Substitutions in a nanobody designed against peptide methionine sulfoxide reductase

The target is peptide methionine sulfoxide reductase from Rhodobacterales, possibly a single domain of it: MTTAELQAFLAAFDALPLGAFTSLADGRKYAVIRQNLAAGKAQKLVARELGGGDYISLNLYRLASGARLKPCEMPAEKVVRFVLDLNVME

The starting nanobody, numbered sequentially along its chain: QWQLVESGGGLVQAGGSLRLSCTASGFTFSLYLMGWYRQTAGNEREWVAFIKRNGDTIYADSVKGRFTISRDNAKNTVYLQMNSLKPEDTAVYYCAAINDRNGVTVHWGQGTPVTVSS

The predicted pose of the binder on its target:
């Protein structure tokens, strides 16, 4: 992942609501939870497709050395694309 | 052929305004997150603003309230309106297109220089 791709991901991630919300990504609906941990130094996002089988899980660590994106047993490309494509539903 | 062309840079006095434009061709513009980055000598390129496919905007803290990103999908163009300019805004400004069907990628324009004099 390039520095510019990571910056775009972080900007999009930080713009999401905290807590639970619904979203669209690639025409599919998801129930999403975003949580701050460790006073914002660690963050978690989990999403489950409504009426389908898709699942997104990632941890994000904000360290003095930079941000560390940790997908949970899935490719980084999957979680990055989800966040960049995500539209929050009201 | 993929192409991004920036324009609108120049010299302006502190407190002044500039409007940057970036016109895209060779791809379906409406499907991409568009962004502006800037780079000063001796430093890494830093993000300034993003605009998502649905029009949602995201700003770096250093430019919030002064800069406005917008897009016109009919003209394949993204804009950056820069108001209340400061000398620290002096940089080369780059347009970027992010996120295509084949994976997360970044395509860059050539850059347009902006100089803000005190």
């Amino acid at each position: 992942m390039t520095t510019a791709e990571l910056q775009a991901f972080l900007a999009a991630f930080d713009a999401l609501p905290l807590g639970a919300f619904t979203s669209l990504a690639d025409g599919r609906k998801y129930a999403v939870i975003r949580q701050n941990l460790a006073a914002g130094k660690a963050q978690k996002l989990v999403a489950r497709e409504l009426g389908g089988g898709d699942y997104i899980s990632l941890n994000l660590y904000r360290l003095a050395s930079g941000a560390r994106l940790k997908p949970c047993e899935m490719p980084a490309e999957k979680v990055v694309r989800f966040v960049l494509d995500l539209n929050v539903m009201e | 052929q993929w192409q991004l062309v920036e324009s609108g840079g120049g010299l302006v006095q502190a407190g002044g305004s500039l409007r940057l434009s970036c016109t895209a061709s060779g791809f379906t513009f409406s499907l991409y997150l568009m962004g502006w980055y800037r780079q000063t000598a001796g430093n890494e390129r830093e993000w300034v603003a993003f605009i998502k496919r649905n029009g949602d905007t995201i700003y770096a803290d250093s430019v919030k309230g002064r800069f406005t990103i917008s897009r016109d999908n009919a003209k394949n163009t993204v804009y950056l309106q820069m108001n209340s300019l400061k000398p620290e805004d002096t940089a080369v400004y780059y347009c970027a297109a992010i996120n295509d069907r084949n994976g997360v990628t970044v395509h860059w324009g050539q850059g347009t220089p902006v100089t803000v004099s005190s």

All structures and outcomes here are computed rather than measured, and real binding may differ.

Q: The starting nanobody is our working design. Its Ile58 rests against target Ala11, Ala12 and Ala15, and its Arg101 grazes target Arg81. In the model, does Ile58Leu/Arg101Ser tighten or loosen the complex?

A: It loosens the modelled complex greatly, leaving no reliable binding position. Leucine may fit the alanines less well than isoleucine, but either substitution could be responsible. Neither is kept.

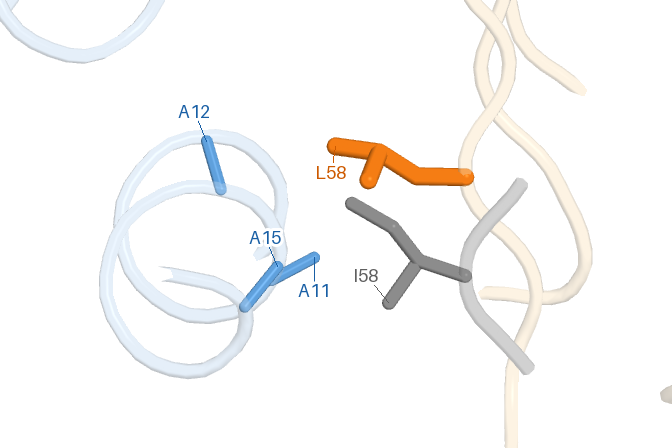
Ile58Leu is shown beside target Ala11, Ala12 and Ala15, with the old side chain gray, the new one orange and target residues blue. Dashes in these pictures mark polar contacts in a single prediction; some don't hold up in repeat predictions, and the text doesn't count them.

Q: Binder Lys52 hydrogen-bonds to the backbone of target Leu86, and binder Thr105 brushes target Glu5. If the working design acquires Lys52His/Thr105Asp, which way does binding move?

A: Far downward, the prediction says, and the binder's placement becomes uncertain. Histidine may fall short of the backbone that lysine reaches, and aspartate may repel Glu5. We drop both.

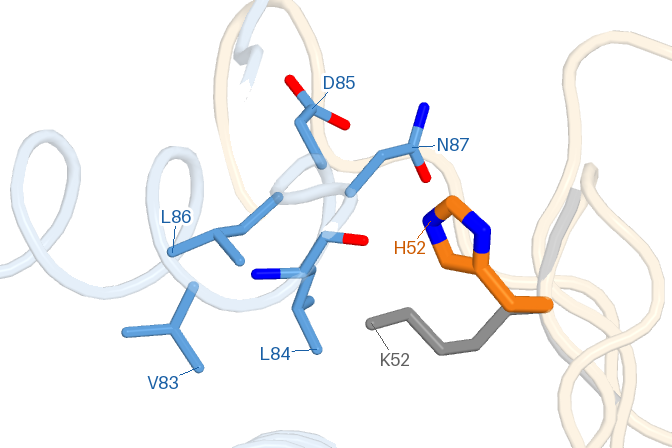
Lys52His is overlaid on the earlier pose, beside target residues Val83 through Asn87.

Q: Binder Leu33 lightly contacts target Leu84, as binder Arg101 does target Arg81. Could Leu33Thr/Arg101Glu cost the binder some of its grip?

A: Yes, the predicted grip loosens severely, and no dependable complex emerges. Threonine offers less nonpolar surface, while glutamate brings negative charge near target Asp26 and Asp85. Either might hurt, and neither goes forward.

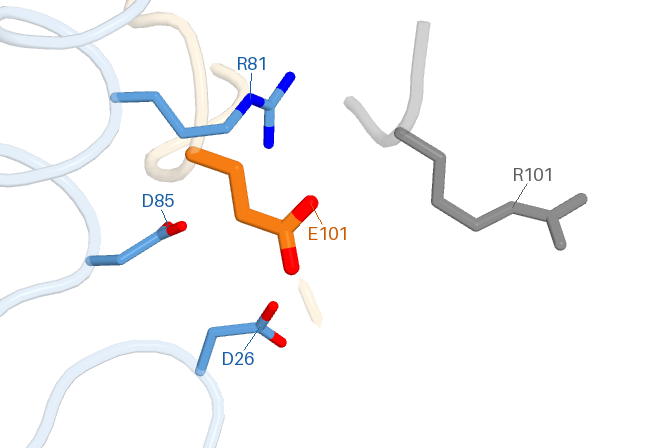
Arg101Glu is overlaid on the earlier pose, with target Asp26, Arg81 and Asp85.

Q: Binder Phe50, in CDR2, lies against Gln7, Ala8 and Ala11 on a target helix. Is Phe50Gln enhancing, neutral or detrimental to affinity?

A: Strongly detrimental to predicted affinity, with no trustworthy arrangement of the chains. Small alanines leave a surface that a broad ring can cover, and a flexible, polar glutamine probably covers it poorly. Phe50 stays.

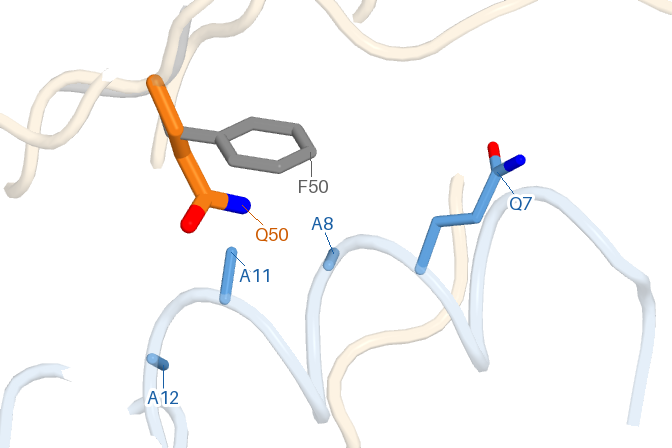
Phe50Gln is superimposed on the earlier pose, with target Gln7, Ala8, Ala11 and Ala12.

Q: In the binder's CDR3, Asn99 has no consistent target contact, while Val106 leans on target Glu5. How would Asn99Thr/Val106Leu change engagement?

A: It weakens predicted engagement, and the docking becomes unclear. Threonine could alter the loop's shape, or leucine could crowd Glu5, but the contacts do not settle the matter. The pair is set aside.

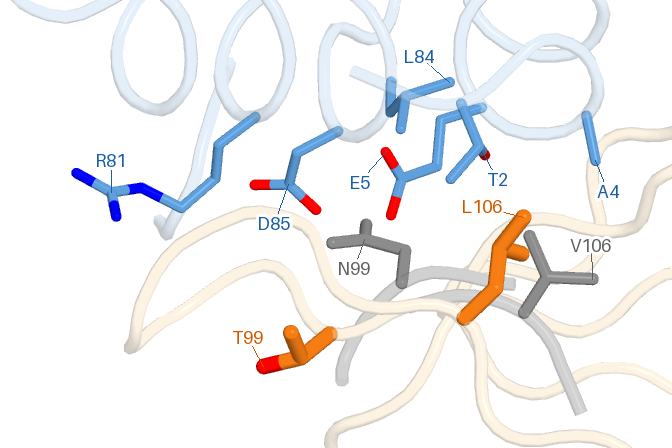
Asn99Thr/Val106Leu appears with target Thr2, Ala4, Glu5, Arg81, Leu84 and Asp85.

Q: Return to binder Ile58, lying over target Ala11, Ala12 and Ala15. Does Ile58Pro tighten or loosen the modelled complex?

A: It loosens it greatly, and the model cannot place the binder securely. Proline restricts the backbone and lacks an amide hydrogen, so it may distort this segment as well as cover the alanines less fully. We retain isoleucine.

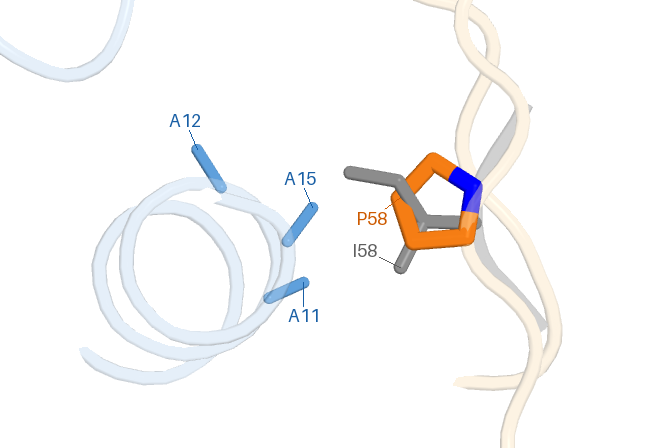
Ile58Pro is drawn beside target Ala11, Ala12 and Ala15.

Q: Binder Lys52 bonds to the backbone of target Leu86, and binder Gly103 just reaches target Arg81. Suppose we make Lys52His/Gly103Ala: where does binding go?

A: Predicted binding drops steeply, with no settled orientation. Both designs containing His52 fare badly, which casts suspicion on losing lysine's hydrogen bond, although neither isolates that substitution. The working design stands.

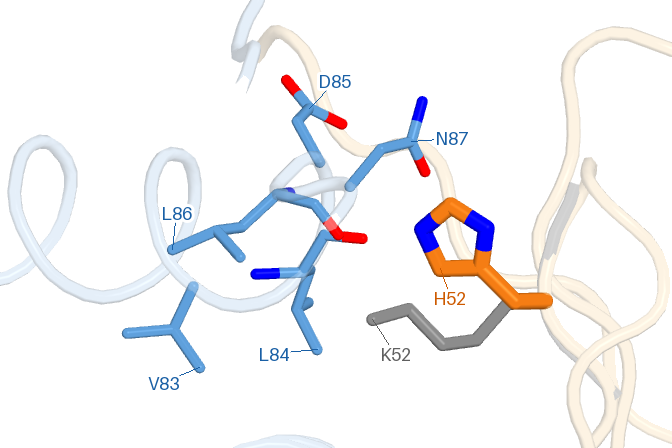
Lys52His is laid onto the earlier pose, alongside target residues Val83 through Asn87.

Q: Consider again the ring of binder Phe50, against target Gln7, Ala8 and Ala11. Could Phe50His cost some grip?

A: Yes, much of the predicted grip goes, and the binding geometry is unresolved. Histidine is aromatic but smaller and more polar. Together with the glutamine result, this suggests a need for a large hydrophobic face, and we keep phenylalanine.

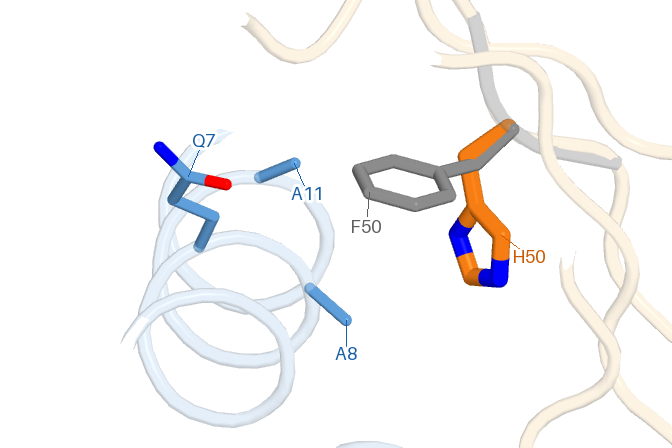
Phe50His is superimposed on the earlier pose, with target Gln7, Ala8 and Ala11.

Q: Binder Ile98, in CDR3, makes only glancing contact with target Ala8 and Leu84. How would you classify Ile98Thr: enhancing, neutral or detrimental?

A: Highly detrimental in the prediction, which yields no credible placement. Such faint contacts hardly explain so large a loss; perhaps isoleucine supports the loop or shields nonpolar surface from water. Ile98 remains.

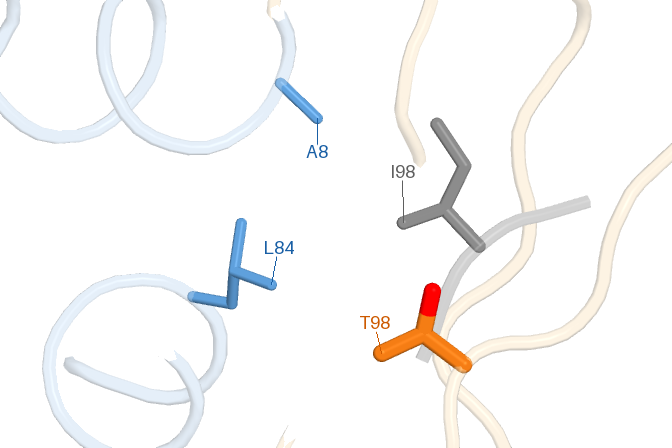
Ile98Thr is shown with target Ala8 and Leu84.

Q: Binder Val104, also in CDR3, sits against Glu5, Val80 and Leu84, from two target helices. Does Val104Asn render the binder less effective?

A: No, it is predicted to bind about equally well. Asn104 retains contact with Glu5 alone, suggesting that valine's hydrophobic contacts bring little net benefit. With no clear gain, the working design keeps valine.

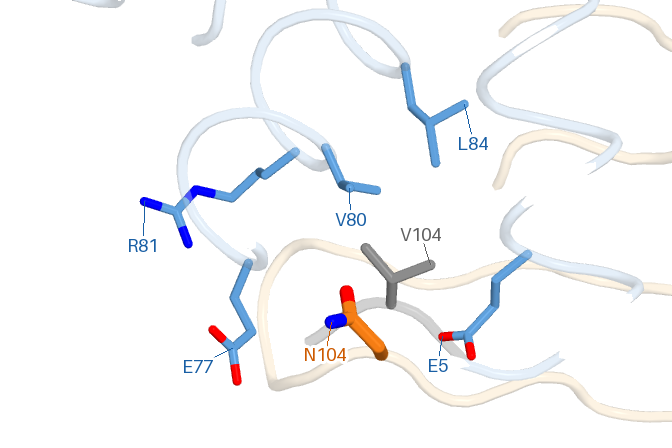
Val104Asn appears among target Glu5, Glu77, Val80, Arg81 and Leu84.

Q: Binder Ile58 spans target Ala11, Ala12 and Ala15. How would Ile58Val, which removes one carbon, change engagement?

A: It weakens computed engagement and leaves the new contacts uncertain. Valine keeps isoleucine's branching but probably lacks the reach to cover this patch. Alongside the leucine and proline designs, this points to a close requirement for shape, and Ile58 stays.

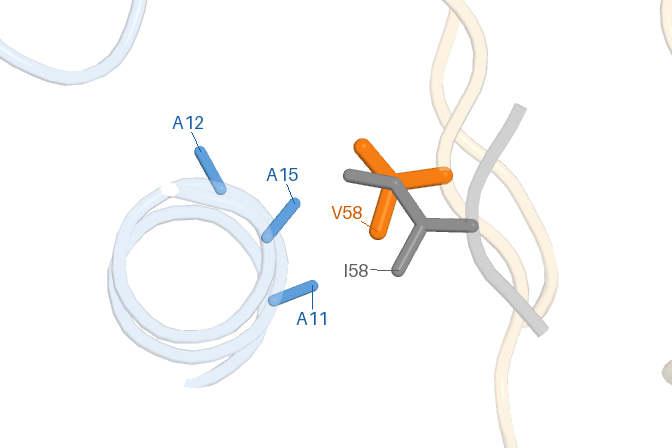
Ile58Val is drawn beside target Ala11, Ala12 and Ala15.

Q: Binder Val104 meets target Glu5, Val80 and Leu84. In the model, does Val104Tyr tighten or loosen the complex?

A: The modelled complex loosens sharply and has no well-defined arrangement. Since polar asparagine is tolerated here, the likely trouble is tyrosine's bulk against the two helices. It is not adopted.

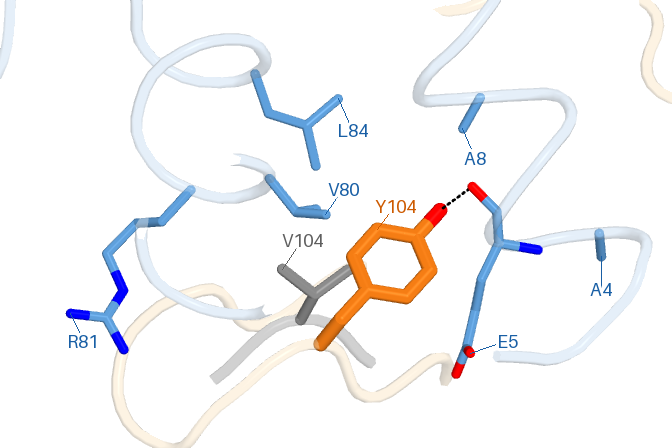
Val104Tyr appears with target Ala4, Glu5, Ala8, Val80, Arg81 and Leu84.

Q: Binder Leu33, in CDR1, only skims target Leu84. If the working design acquires Leu33Gln, which way does binding move?

A: Far downward, according to the model, which finds no convincing fit. The light contact alone does not account for this. Both glutamine and the earlier threonine are polar, so this spot may need a nonpolar side chain. We keep leucine.

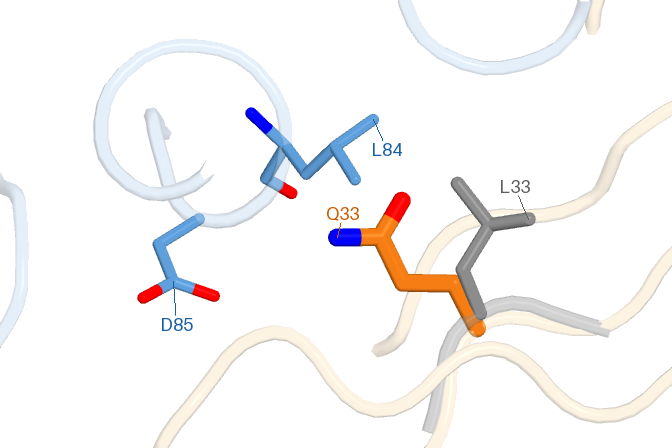
Leu33Gln is overlaid on the earlier pose, near target Leu84 and Asp85.

Q: The side chain of binder Val104 contacts target Glu5, Val80 and Leu84. Could Val104Gly cost the binder some grip?

A: No, the predicted grip tightens. Gly104 merely brushes Glu5, and binder Val106 loses its contact with that residue, so the contacts do not explain the gain. With asparagine neutral and tyrosine harmful, glycine may relieve crowding or backbone strain. Val104Gly enters the working design.

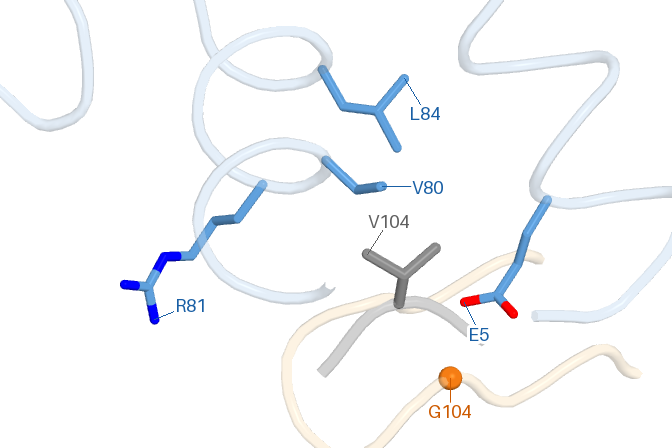
Val104Gly is shown with target Glu5, Val80, Arg81 and Leu84.

Q: In this updated design, binder Asp100 lies against target Arg81 and Leu84. Is Asp100Thr enhancing, neutral or detrimental?

A: Enhancing, for predicted affinity. Thr100 keeps the Leu84 contact and gives up Arg81, while the backbone of binder Gly104 gains a hydrogen bond to target Thr2. An uncharged side chain with a methyl group probably suits hydrophobic Leu84 and its acidic neighbor Asp85 better. Asp100Thr is carried forward.

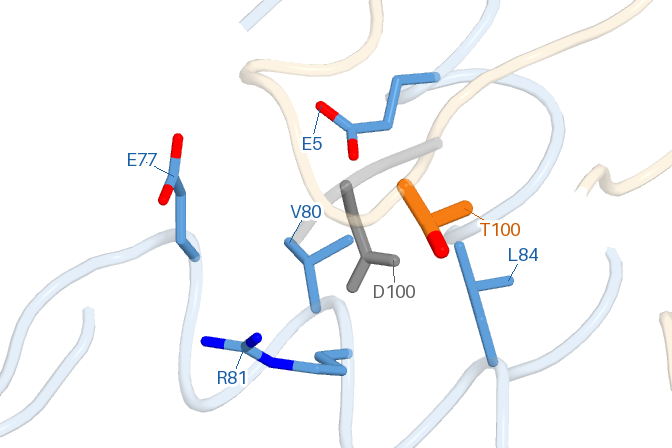
Asp100Thr appears with target Glu5, Glu77, Val80, Arg81 and Leu84.

Q: Binder Lys52 now rests along target Leu84 while hydrogen-bonding to the backbone of target Leu86. Does Lys52Trp make the binder less effective?

A: Yes, far less effective in the prediction, with its position left in doubt. A bulky, rigid indole probably cannot deliver a hydrogen bond where slender lysine does, which fits the histidine designs too. Lys52 is retained.

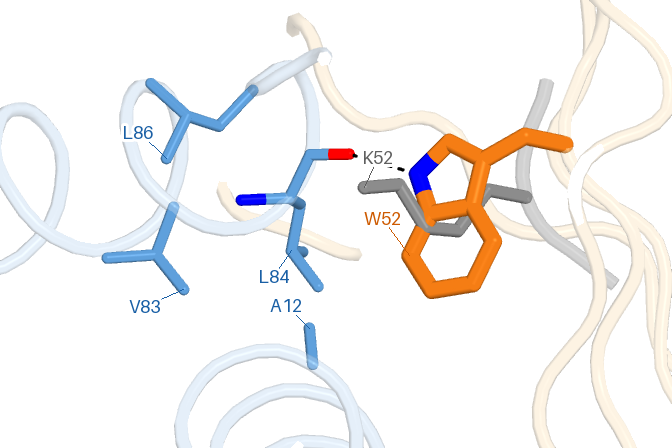
Lys52Trp is drawn with target Ala12, Val83, Leu84 and Leu86.

Q: With Gly104 and Thr100 in the binder, its Leu33 nestles against target Ala8 and Leu84. How would Leu33Gln change engagement in this setting?

A: It again weakens predicted engagement greatly, and no reliable complex results. Leucine bridges nonpolar residues on two helices, where glutamine's amide would probably lack hydrogen-bond partners. The working design is unchanged.

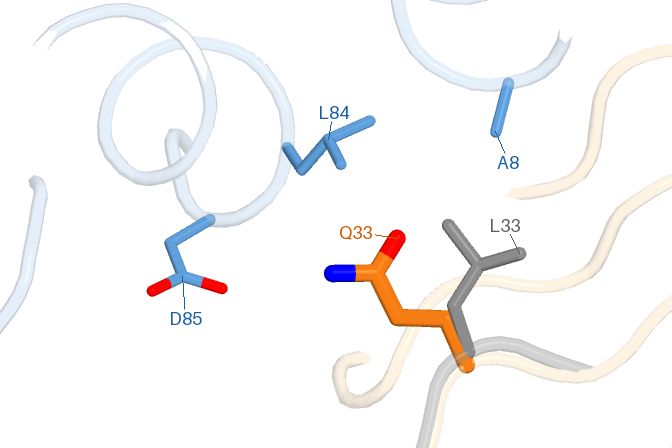
Leu33Gln is laid onto the earlier pose, beside target Ala8, Leu84 and Asp85.

Q: Binder Arg53 forms a salt bridge with target Asp85. Binder Arg101 now pairs with target Asp26 and Asp85, while lying against the target's like-charged Arg81. Does Arg53Tyr/Arg101Lys tighten or loosen the complex?

A: It loosens the modelled complex greatly. Tyr53 scarcely reaches Asp85, and Lys101 loses the salt bridges but remains against Arg81. Losing attraction while retaining repulsion is the likely cause, though we cannot divide the blame between the substitutions. Both arginines stay.

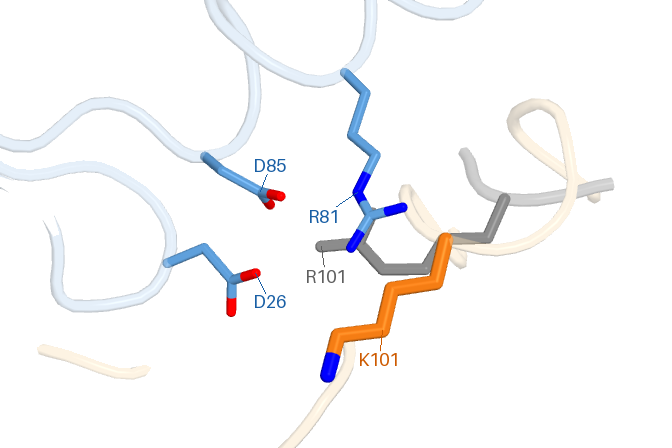
Arg101Lys is shown with target Asp26, Arg81 and Asp85.

Q: Binder Asn102 makes no lasting target contact, and binder Gly103 only grazes target Met1, Thr2, Glu5 and Glu77. If the working design acquires Asn102Arg/Gly103Leu, which way does binding move?

A: Upward, the model predicts. Leu103 settles against target Glu5, Glu77 and Val80, and Arg102 lightly touches both glutamates. Binder Val106 gains contact with target Thr2 and Glu5. In exchange, binder Leu33 and Ile98 lose contact with target Ala8 and Ala4, respectively, and binder Gly104 loses its bond to Thr2. Added nonpolar contact and positive charge near the glutamates may both help, but neither substitution is tested alone. Both are kept.

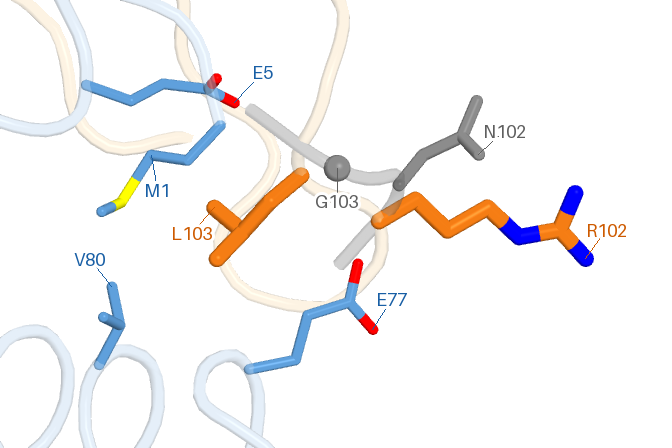
Asn102Arg/Gly103Leu appears with target Met1, Glu5, Glu77 and Val80.

The best design overall carries Asp100Thr/Asn102Arg/Gly103Leu/Val104Gly, has a confidently modelled interface, and is predicted to bind far better than the start: QWQLVESGGGLVQAGGSLRLSCTASGFTFSLYLMGWYRQTAGNEREWVAFIKRNGDTIYADSVKGRFTISRDNAKNTVYLQMNSLKPEDTAVYYCAAINTRRLGTVHWGQGTPVTVSS

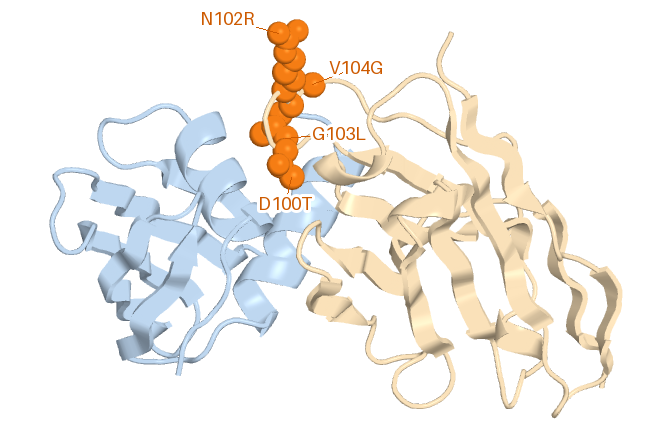
The whole final complex shows the target in pale blue and the binder in pale orange, with side chains that differ from the start as orange spheres.

What, then, does this target want? Along its alanine-rich helix, the predictions favor closely fitted hydrophobic side chains: binder Phe50 over target Gln7, Ala8 and Ala11, and binder Ile58 over target Ala11 and Ala12. The binder's framework aromatics Tyr37, Trp47 and Trp108 also cover this helix, though no design varies them. Nonpolar residues are favored at binder Leu33 and Ile98 too, even where their contacts look slight.

Around target Leu84 through Asn87, the predictions favor long, positive side chains and hydrogen-bond donors. Binder Lys52 reaches the backbone of target Leu86, binder Arg53 and Arg101 pair with target Asp85, and Arg101 also reaches target Asp26. In the final model, the binder's uncharged Thr100 and Asn54 hydrogen-bond to target Asp85 and Asn87, respectively.

Near target Glu5, Glu77 and Val80, the predictions favor binder Arg102 and Leu103 together, followed by Gly104, whose backbone bonds to Glu5. They disfavor bulky rings at binder positions 52 and 104, polar replacements at 33, 50 and 98, a shorter side chain or proline at 58, and giving up the arginine pair that meets the target's aspartates.